# Mutating a nanobody against a Bradyrhizobium LuxR family regulator

Our target was a LuxR family transcriptional regulator from an unclassified Bradyrhizobium: MYASGQVARVEVERAVTAPASLRVLVIDDDESVGAAIKVFLARRRCRTELASGAYAGIQALGLSDFDIVLVDLFMTGMSGLDAIAYIRQRSAVPIIAMSGFRLRSSLEPIDYLGTAMQRGASSCIRKPFSSRQLIEAIDLSLGSGVHSGVSLR

Our starting nanobody, numbered sequentially along the chain, was: QVQLQESGGGLVQAGGSLRLSCAASGRNLRFKYWGWYRQAPGKERELVATIDDEGETKYADSVRGRFTIARDNAKNTVYLQMNSLNPEDTAVYYCNALYTSGGFQFKIFYWGQGTQVTVSS

In silico complex, binder last:
């Protein structure tokens, strides 16, 4: 515990006016991707929590409030698409779906971003991305999470 | 935060006209395209009209020749002029807009909350 507890109690009376950082949850079972995203978002003053899969991410959402959730679509176990649908049924939080760059030609890579948005994602972004691209995606997605799963055809 | 807000809905007699508007606020974004959708009671939401950033339009068969979509990029607004209305046009009308960046790397749809159009016989 930090030694600022007594000072923090005095400053807490006035800290109501201090800006809060963004709380970001990243649901991705690739630890290196999660770590990279956390580094990227440090430039935006984000408190980034990493969840290594859909169940861990869903549990984290039950314990804390987040401003935005990033969900990888291609995870082992519960898929990102199923995670997005589950989260949307229980929360209006903005969700950015993240897709990989693989499997562009022979498998169905084109429509899973559209399917993610149909399942309740607010937006989607394709890997790889820079820190600037991710920060912009987050800023554009804030406040956009309240939709009833409208189908886009 | 970007928000879309529809306006211009209301009650109109058959044969009449209405003009719907949908304005984006929060950020000055150049949208790839705008769309109007409608949902009548007990029915699925359906596409009514779209307009892209090159001015190309598409219309549902049920409204072709009666409805006109137009966009005003300076006001970040889309319009739907609805003429020769009939009771089957009664629905909640929603606008949406697509923004993309990085080519097609990032995509987001914004949706309005809807405006009621009621056409009485």
């Amino acid at each position: 515990m930090y030694a600022s507890g007594q000072v923090a109690r005095v400053e807490v009376e006035r800290a109501v006016t201090a800006p809060a950082s963004l709380r970001v949850l990243v649901i991705d079972d690739d630890e290196s991707v999660g770590a990279a995203i956390k580094v990227f978002l440090a430039r935006r003053r984000c408190r980034t929590e990493l969840a290594s899969g859909a169940y861990a991410g869903i549990q984290a959402l039950g314990l804390s409030d987040f401003d935005i959730v990033l969900v990888d679509l291609f995870m082992t176990g519960m898929s990102g698409l199923d995670a997005i649908a589950y989260i949307r049924q229980r929360s209006a939080v903005p969700i950015i779906a993240m897709s990989g760059f693989r499997l562009r030609s022979s498998l169905e890579p084109i429509d899973y971003l559209g399917t993610a948005m149909q399942r309740g994602a607010s937006s989607c972004i394709r890997k790889p991305f820079s820190s600037r691209q991710l920060i912009e995606a987050i800023d554009l997605s804030l406040g956009s999470g309240v939709h009833s799963g409208v189908s886009l055809r | 935060q970007v928000q879309l807000q529809e306006s211009g809905g209301g009650l109109v007699q058959a044969g009449g006209s209405l003009r719907l508007s949908c304005a984006a606020s929060g950020r000055n974004l150049r949208f790839k395209y705008w769309g109007w959708y409608r949902q009548a009671p007990g029915k699925e939401r359906e596409l009514v009209a779209t307009i892209d950033d090159e001015g190309e339009t598409k219309y549902a068969d049920s409204v072709r020749g009666r409805f006109t979509i137009a966009r005003d990029n300076a006001k970040n607004t889309v319009y739907l002029q609805m003429n020769s209305l009939n009771p089957e046009d009664t629905a909640v009308y929603y606008c949406n807009a697509l923004y993309t960046s990085g080519g097609f790397q990032f995509k987001i749809f914004y949706w309005g909350q809807g405006t009621q159009v009621t056409v009485s016989s």

Every structure and binding effect here was computed, and none was measured.

## L to N at position 29, K to R at position 107

We began with the starting design as the incumbent. Its L29 rested on target L140, and its K107 shared a backbone hydrogen bond with target C124. The double mutant's predicted classification was strongly affinity-reducing.

The pose shifted, and N29 made no lasting contact. R107 kept the backbone bond and reached target L113, but lay near target R126. Charge repulsion and lost hydrophobic packing may both have hurt.

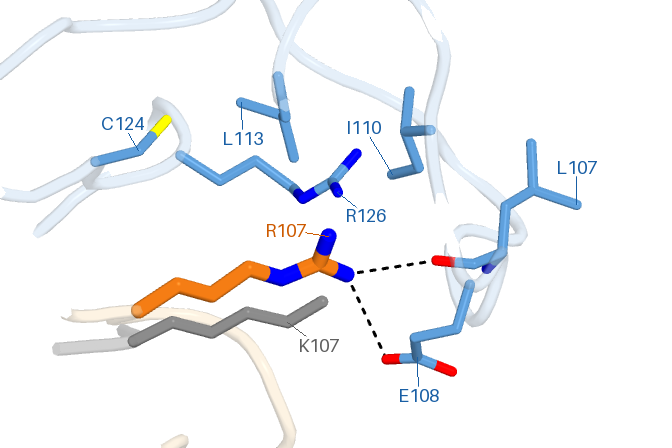
K to R at position 107 near target L113, C124 and R126, with the old side chain gray, the new one orange and target residues blue. Here and below, any dashes link polar atoms that lie close in one sampled model; only those that persist from model to model count as bonds in the text.

## S to R at position 101, I to P at position 108

Binder S101 grazed target E136, while I108 lay against target S123 and S141. With both mutations, the complex was predicted to be far less stable.

No reliable pose emerged. Proline restricts the backbone, so it may have distorted this stretch of CDR3, the third binding loop.

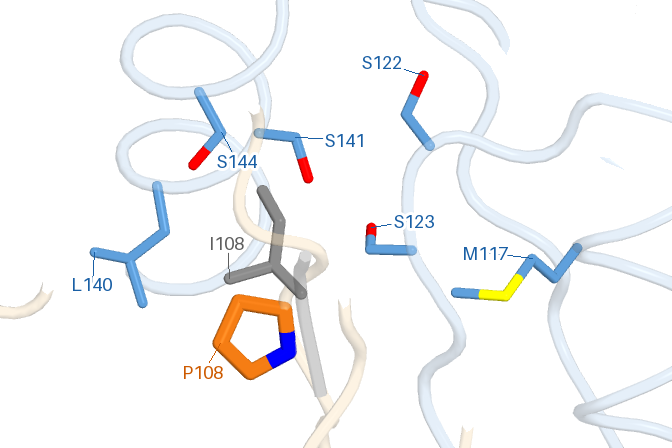
I to P at position 108, with target S123, L140 and S141.

## I to Q at position 108, F to L at position 109

This variant replaced the same isoleucine and its neighbor F109, which touched target M117 and L152. The pair left the nanobody a much weaker predicted binder.

Yet Q108 hydrogen-bonded to target S122, S123, S141 and S144, while L109 kept target M117 and gained a backbone bond to S122. Perhaps those bonds could not repay the cost of stripping water from glutamine and losing an aromatic ring.

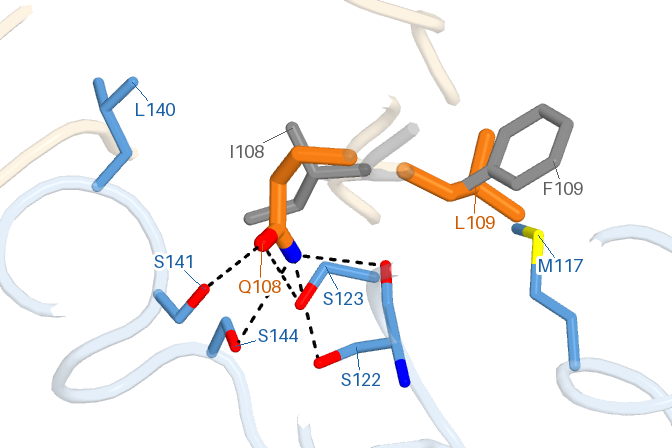
I to Q at position 108 and F to L at position 109 near target M117, S122 and S123, with the old binder laid onto the new pose.

## E to G at position 54, F to I at position 106

Binder E54 had no stable contact, whereas F106 sat on target S123, I125, A137 and L140. Engineered into the incumbent, these mutations greatly loosened predicted binding.

G54 made no lasting contact either. In a shifted pose, I106 touched target I125, Q133, E136 and A137, and binder Q105 lost its hydrogen bond to target Q133. That pointed tentatively to position 106.

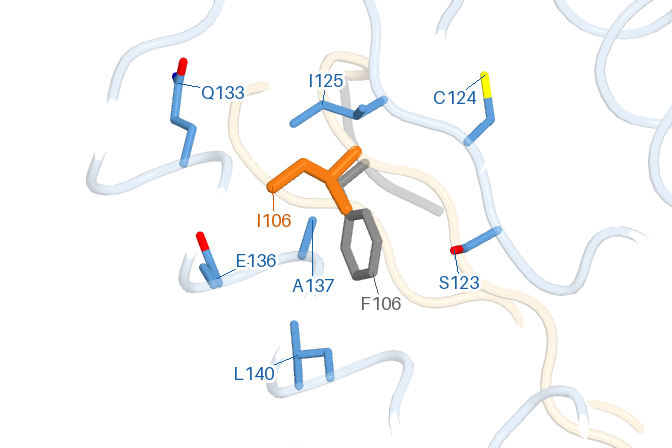
F to I at position 106, with target I125, Q133, A137 and L140.

## F to I at position 106

What about replacing only that ring, which spanned target S123 to L140? Versus the incumbent, this variant was predicted to be by far the weaker binder.

The pose shifted again, with the same I106 contacts. Isoleucine alone therefore sufficed for the loss in this background, possibly because the loop settled differently around a smaller, branched side chain.

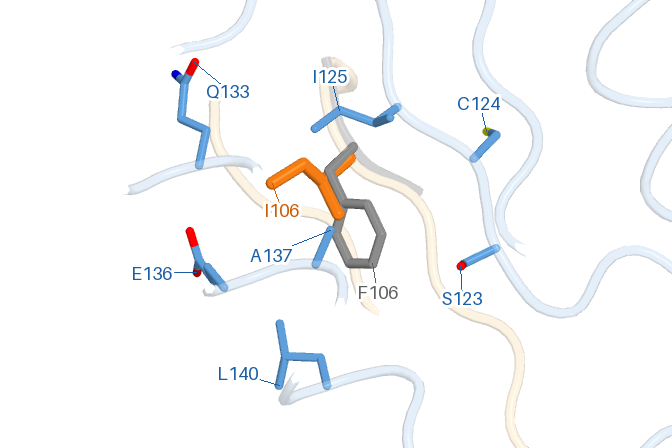
F to I at position 106, with target S123, I125, E136 and A137.

## L to V at position 29, F to I at position 104

Binder L29 leaned on target L140, and F104 had no regular partner. Carrying both mutations, the nanobody was expected to attach far less firmly.

There was no trustworthy pose, so contacts could not explain the result.

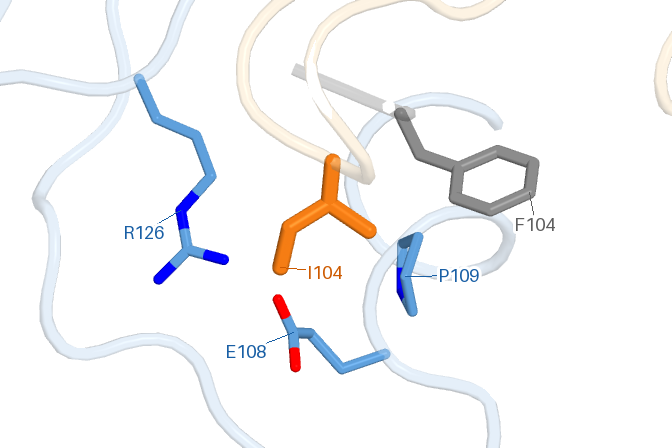
F to I at position 104, with target E108, P109 and R126.

## Y to Q at position 99, F to W at position 109

Binder Y99 touched target L140, and F109 touched target M117 and L152. This mutant's computed classification was strongly affinity-reducing.

W109 spread across target L113, A116, M117 and A121 through C124. However, the pose moved, and binder positions 27, 29 and 99 all lost target L140. The larger ring may have gained its contacts at the expense of others, though removing tyrosine could also have been responsible.

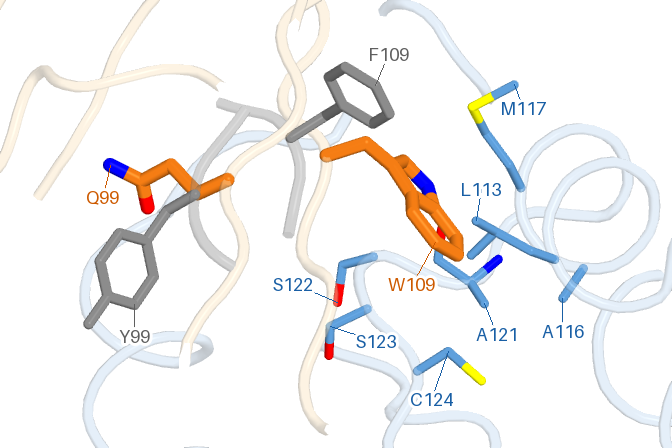
F to W at position 109 and Y to Q at position 99, with target L113, M117 and S122.

## K to D at position 107, Y to P at position 110

Binder K107 paired with the backbone of target C124. Y110 hydrogen-bonded to the backbone of target L140 and touched S144. Once the binder acquired both mutations, the modelled complex was far less stable.

Its pose was uncertain. Aspartate and proline both suit extended strands poorly, which may have undermined the backbone pairing.

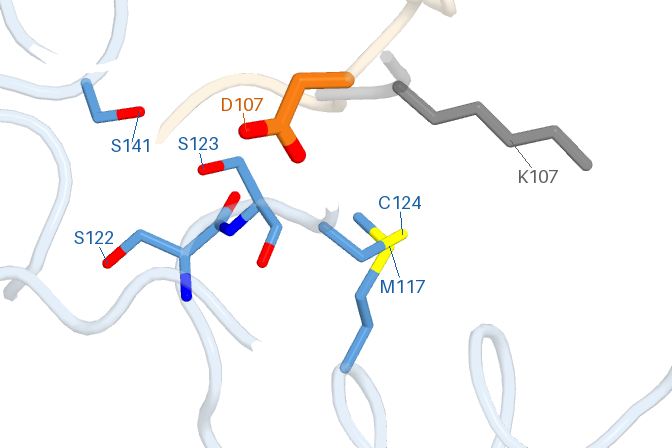
K to D at position 107, laid onto the earlier pose beside target S122, S123 and C124.

## Q to I at position 105, F to R at position 109

Binder Q105 hydrogen-bonded to target R126, P128 and Q133, while F109 lay on target M117 and L152. These mutations left a much weaker binder in the prediction.

No dependable pose was found. Plausibly, isoleucine gave up side-chain hydrogen bonds while arginine brought charge to a greasy patch.

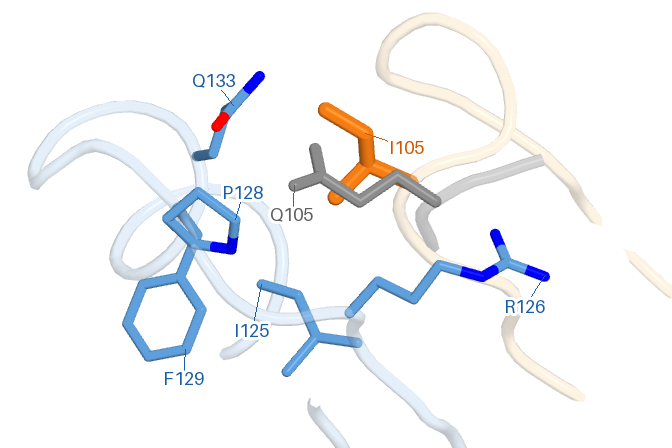
Q to I at position 105, with target R126, P128 and Q133.

## F to S at position 106, Y to Q at position 110

Both of these binder aromatics contacted target L140, and F106 also covered target I125 and A137. Built into the incumbent, the mutations sharply loosened computed binding.

Again the pose was unresolved, perhaps because too much hydrophobic surface had gone. Our incumbent was still the starting design.

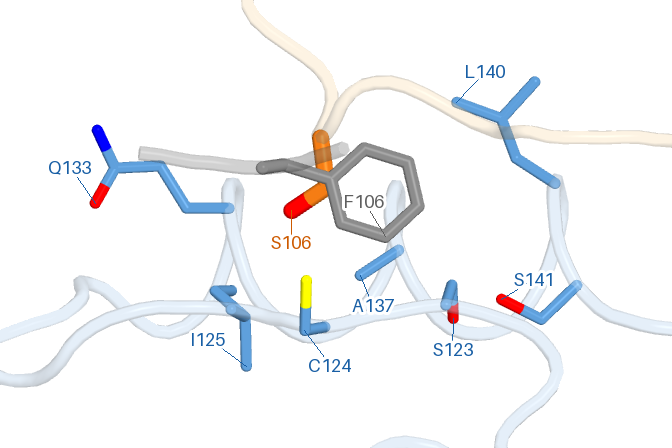
F to S at position 106, laid onto the earlier pose beside target I125, A137 and L140.

## F to I at position 106, K to S at position 107

Recall that binder F106 covered target I125 and A137, and K107 paired with target C124. Versus the incumbent, this variant was predicted to be the stronger binder, and it took over.

I106 again touched target I125, Q133, E136 and A137. S107 kept the backbone bond and, along with binder F104, reached target L113. Binder S101 bonded to target E136, while R27 and L29 let go of target L140.

Notice that adding serine turned a large loss into a gain. A small, uncharged residue may have seated the loop better near target L113 and R126. Serine was never tried alone, so we could not tell whether it needed the isoleucine.

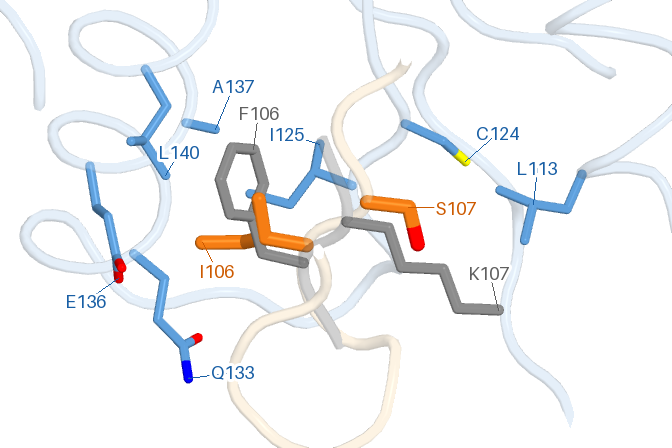
F to I at position 106 and K to S at position 107, with target L113, C124, I125 and E136.

## S to Y at position 101

In the new incumbent, S101 hydrogen-bonded to target E136. Carrying tyrosine, the binder was expected to attach about as firmly, so serine stayed.

Y101 kept that bond and added packing on the same glutamate, but binder Y99 lost target L140. Gains and losses may have cancelled.

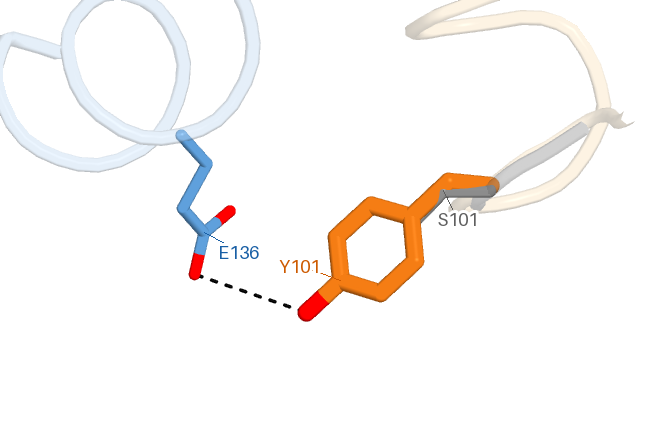
S to Y at position 101, with target E136.

## L to F at position 98, F to M at position 109

Binder L98 only brushed target L113, while F109 now covered target L113, M117 and A121 through S123. The predicted classification was affinity-reducing, and neither mutation was kept.

F98 packed against target L113. M109 retained the backbone bond to target S122 but packed only on M117, and binder S101 lost its bond to target E136. Losing the ring's broad coverage was one plausible cause.

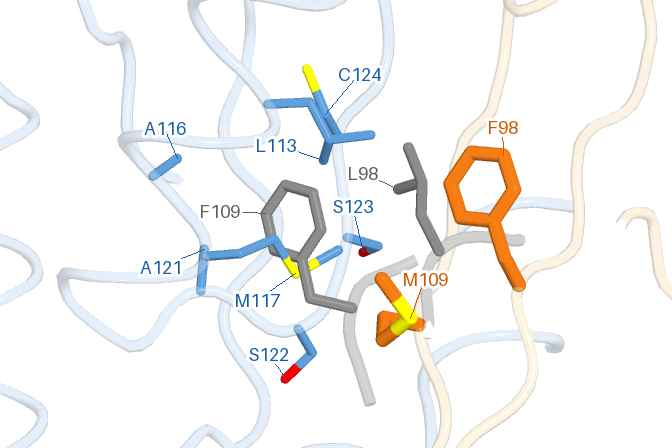
F to M at position 109 and L to F at position 98, with target L113, M117 and S122.

## L to M at position 98

Here only binder L98 changed, at the fringe of target L113. With methionine, the complex was predicted to be more stable, and this became the incumbent.

M98 settled onto target L113, binder Y33 reached target I110, and binder F104 reached target P109. Methionine's flexible, unbranched chain probably closed a gap that leucine had left.

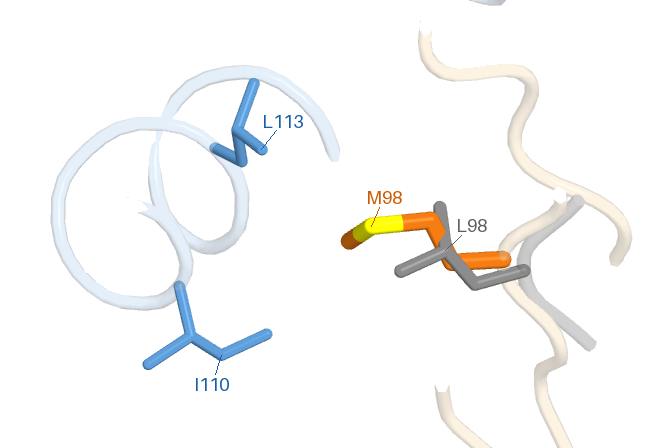
L to M at position 98, with target I110 and L113.

## Y to I at position 33, I to V at position 108

Binder Y33 touched target I110, and binder I108 now touched target L140. The mutations left the nanobody a stronger predicted binder, and both were carried forward.

I33 had no persistent contact, while V108 held target L140 and added S123. A compact hydrophobic residue may have fitted better there, although neither mutation was tested separately.

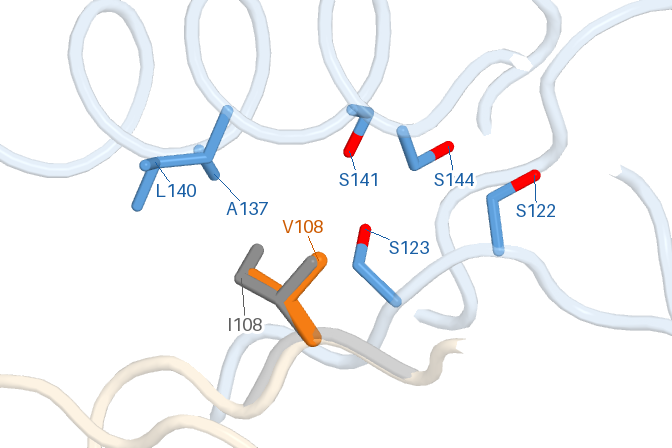
I to V at position 108, with target S123 and L140.

## N to V at position 96, S to T at position 107

Binder N96 rested on target M117, while S107 touched target L113 and paired with C124. Engineered into the incumbent, these mutations greatly loosened predicted binding and were dropped.

The pose shifted, and V96 lost contact. T107 kept its backbone bond, but it and binder M98 and F104 all left target L113. Threonine's extra methyl may have crowded that corner, though position 96 could equally have mattered.

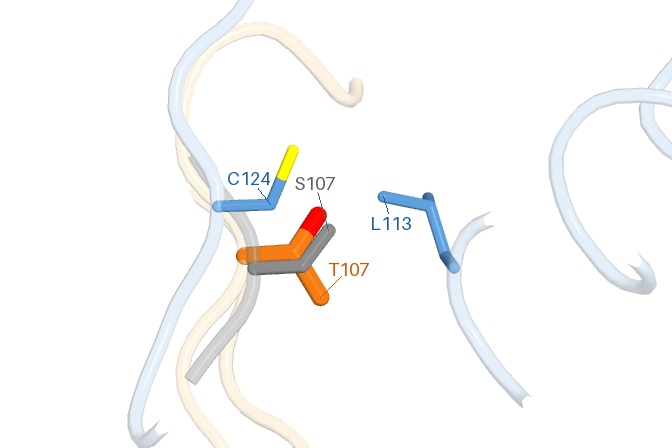
S to T at position 107, with target L113 and C124.

## Y to A at position 99

Binder Y99 lay against target L140. Versus the incumbent, the alanine variant was predicted to be the weaker binder, so tyrosine stayed.

A99 made no lasting contact, and binder S107 lost target L113. Like glutamine earlier, alanine probably lacked the broad nonpolar face needed to cover target L140.

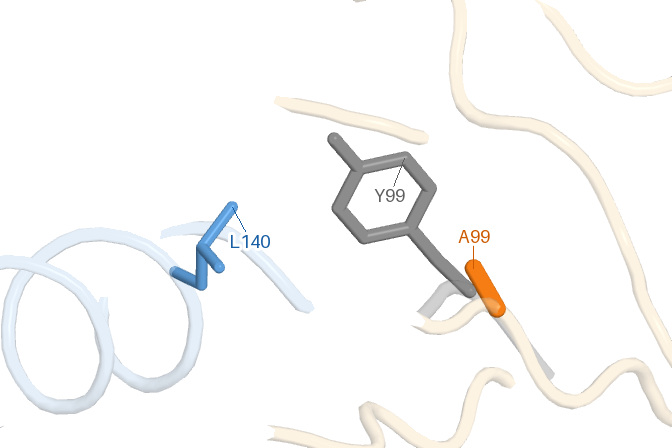
Y to A at position 99, with target L140.

## What this target wanted from a binder

The best design carried Y to I at position 33, L to M at position 98, F to I at position 106, K to S at position 107 and I to V at position 108. It had a confidently modelled interface and was predicted to bind far better than the start.

Its sequence was: QVQLQESGGGLVQAGGSLRLSCAASGRNLRFKIWGWYRQAPGKERELVATIDDEGETKYADSVRGRFTIARDNAKNTVYLQMNSLNPEDTAVYYCNAMYTSGGFQISVFYWGQGTQVTVSS

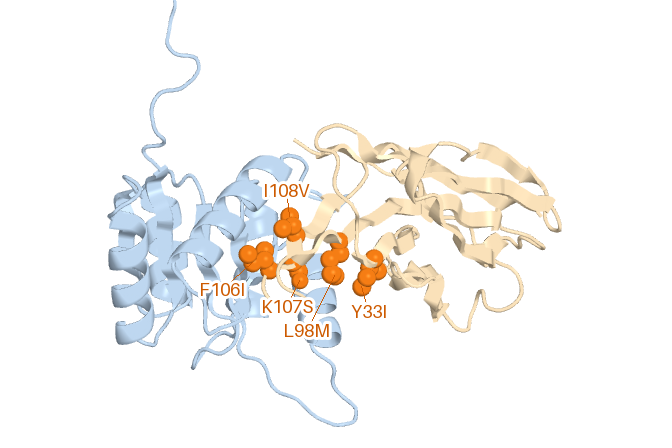
The whole final complex, with the target pale blue, the binder pale orange and side chains that differ from the start as orange spheres.

So what did the predictions favor? Above all, they favored a CDR3 lying along the target's strand, with binder Q105, S107 and F109 making backbone bonds to target R126, C124 and S122, respectively.

On one side, they favored hydrophobic packing: binder I106 on target I125 and A137, provided serine occupied position 107, and compact V108 and aromatic Y99 on target L140. Nearby, either serine or tyrosine at binder position 101 could bond to target E136. On the other side, they favored the binder's flexible M98, small S107 and aromatic F109 around target L113, with that ring also covering target M117.

The predictions disfavored variants with proline at binder position 108 or 110, polar replacements at 106 or 108, arginine, aspartate or threonine at 107, or any tested replacement of Y99 or F109. Most of those mutations came in pairs, so the warnings applied most securely to the combinations tried.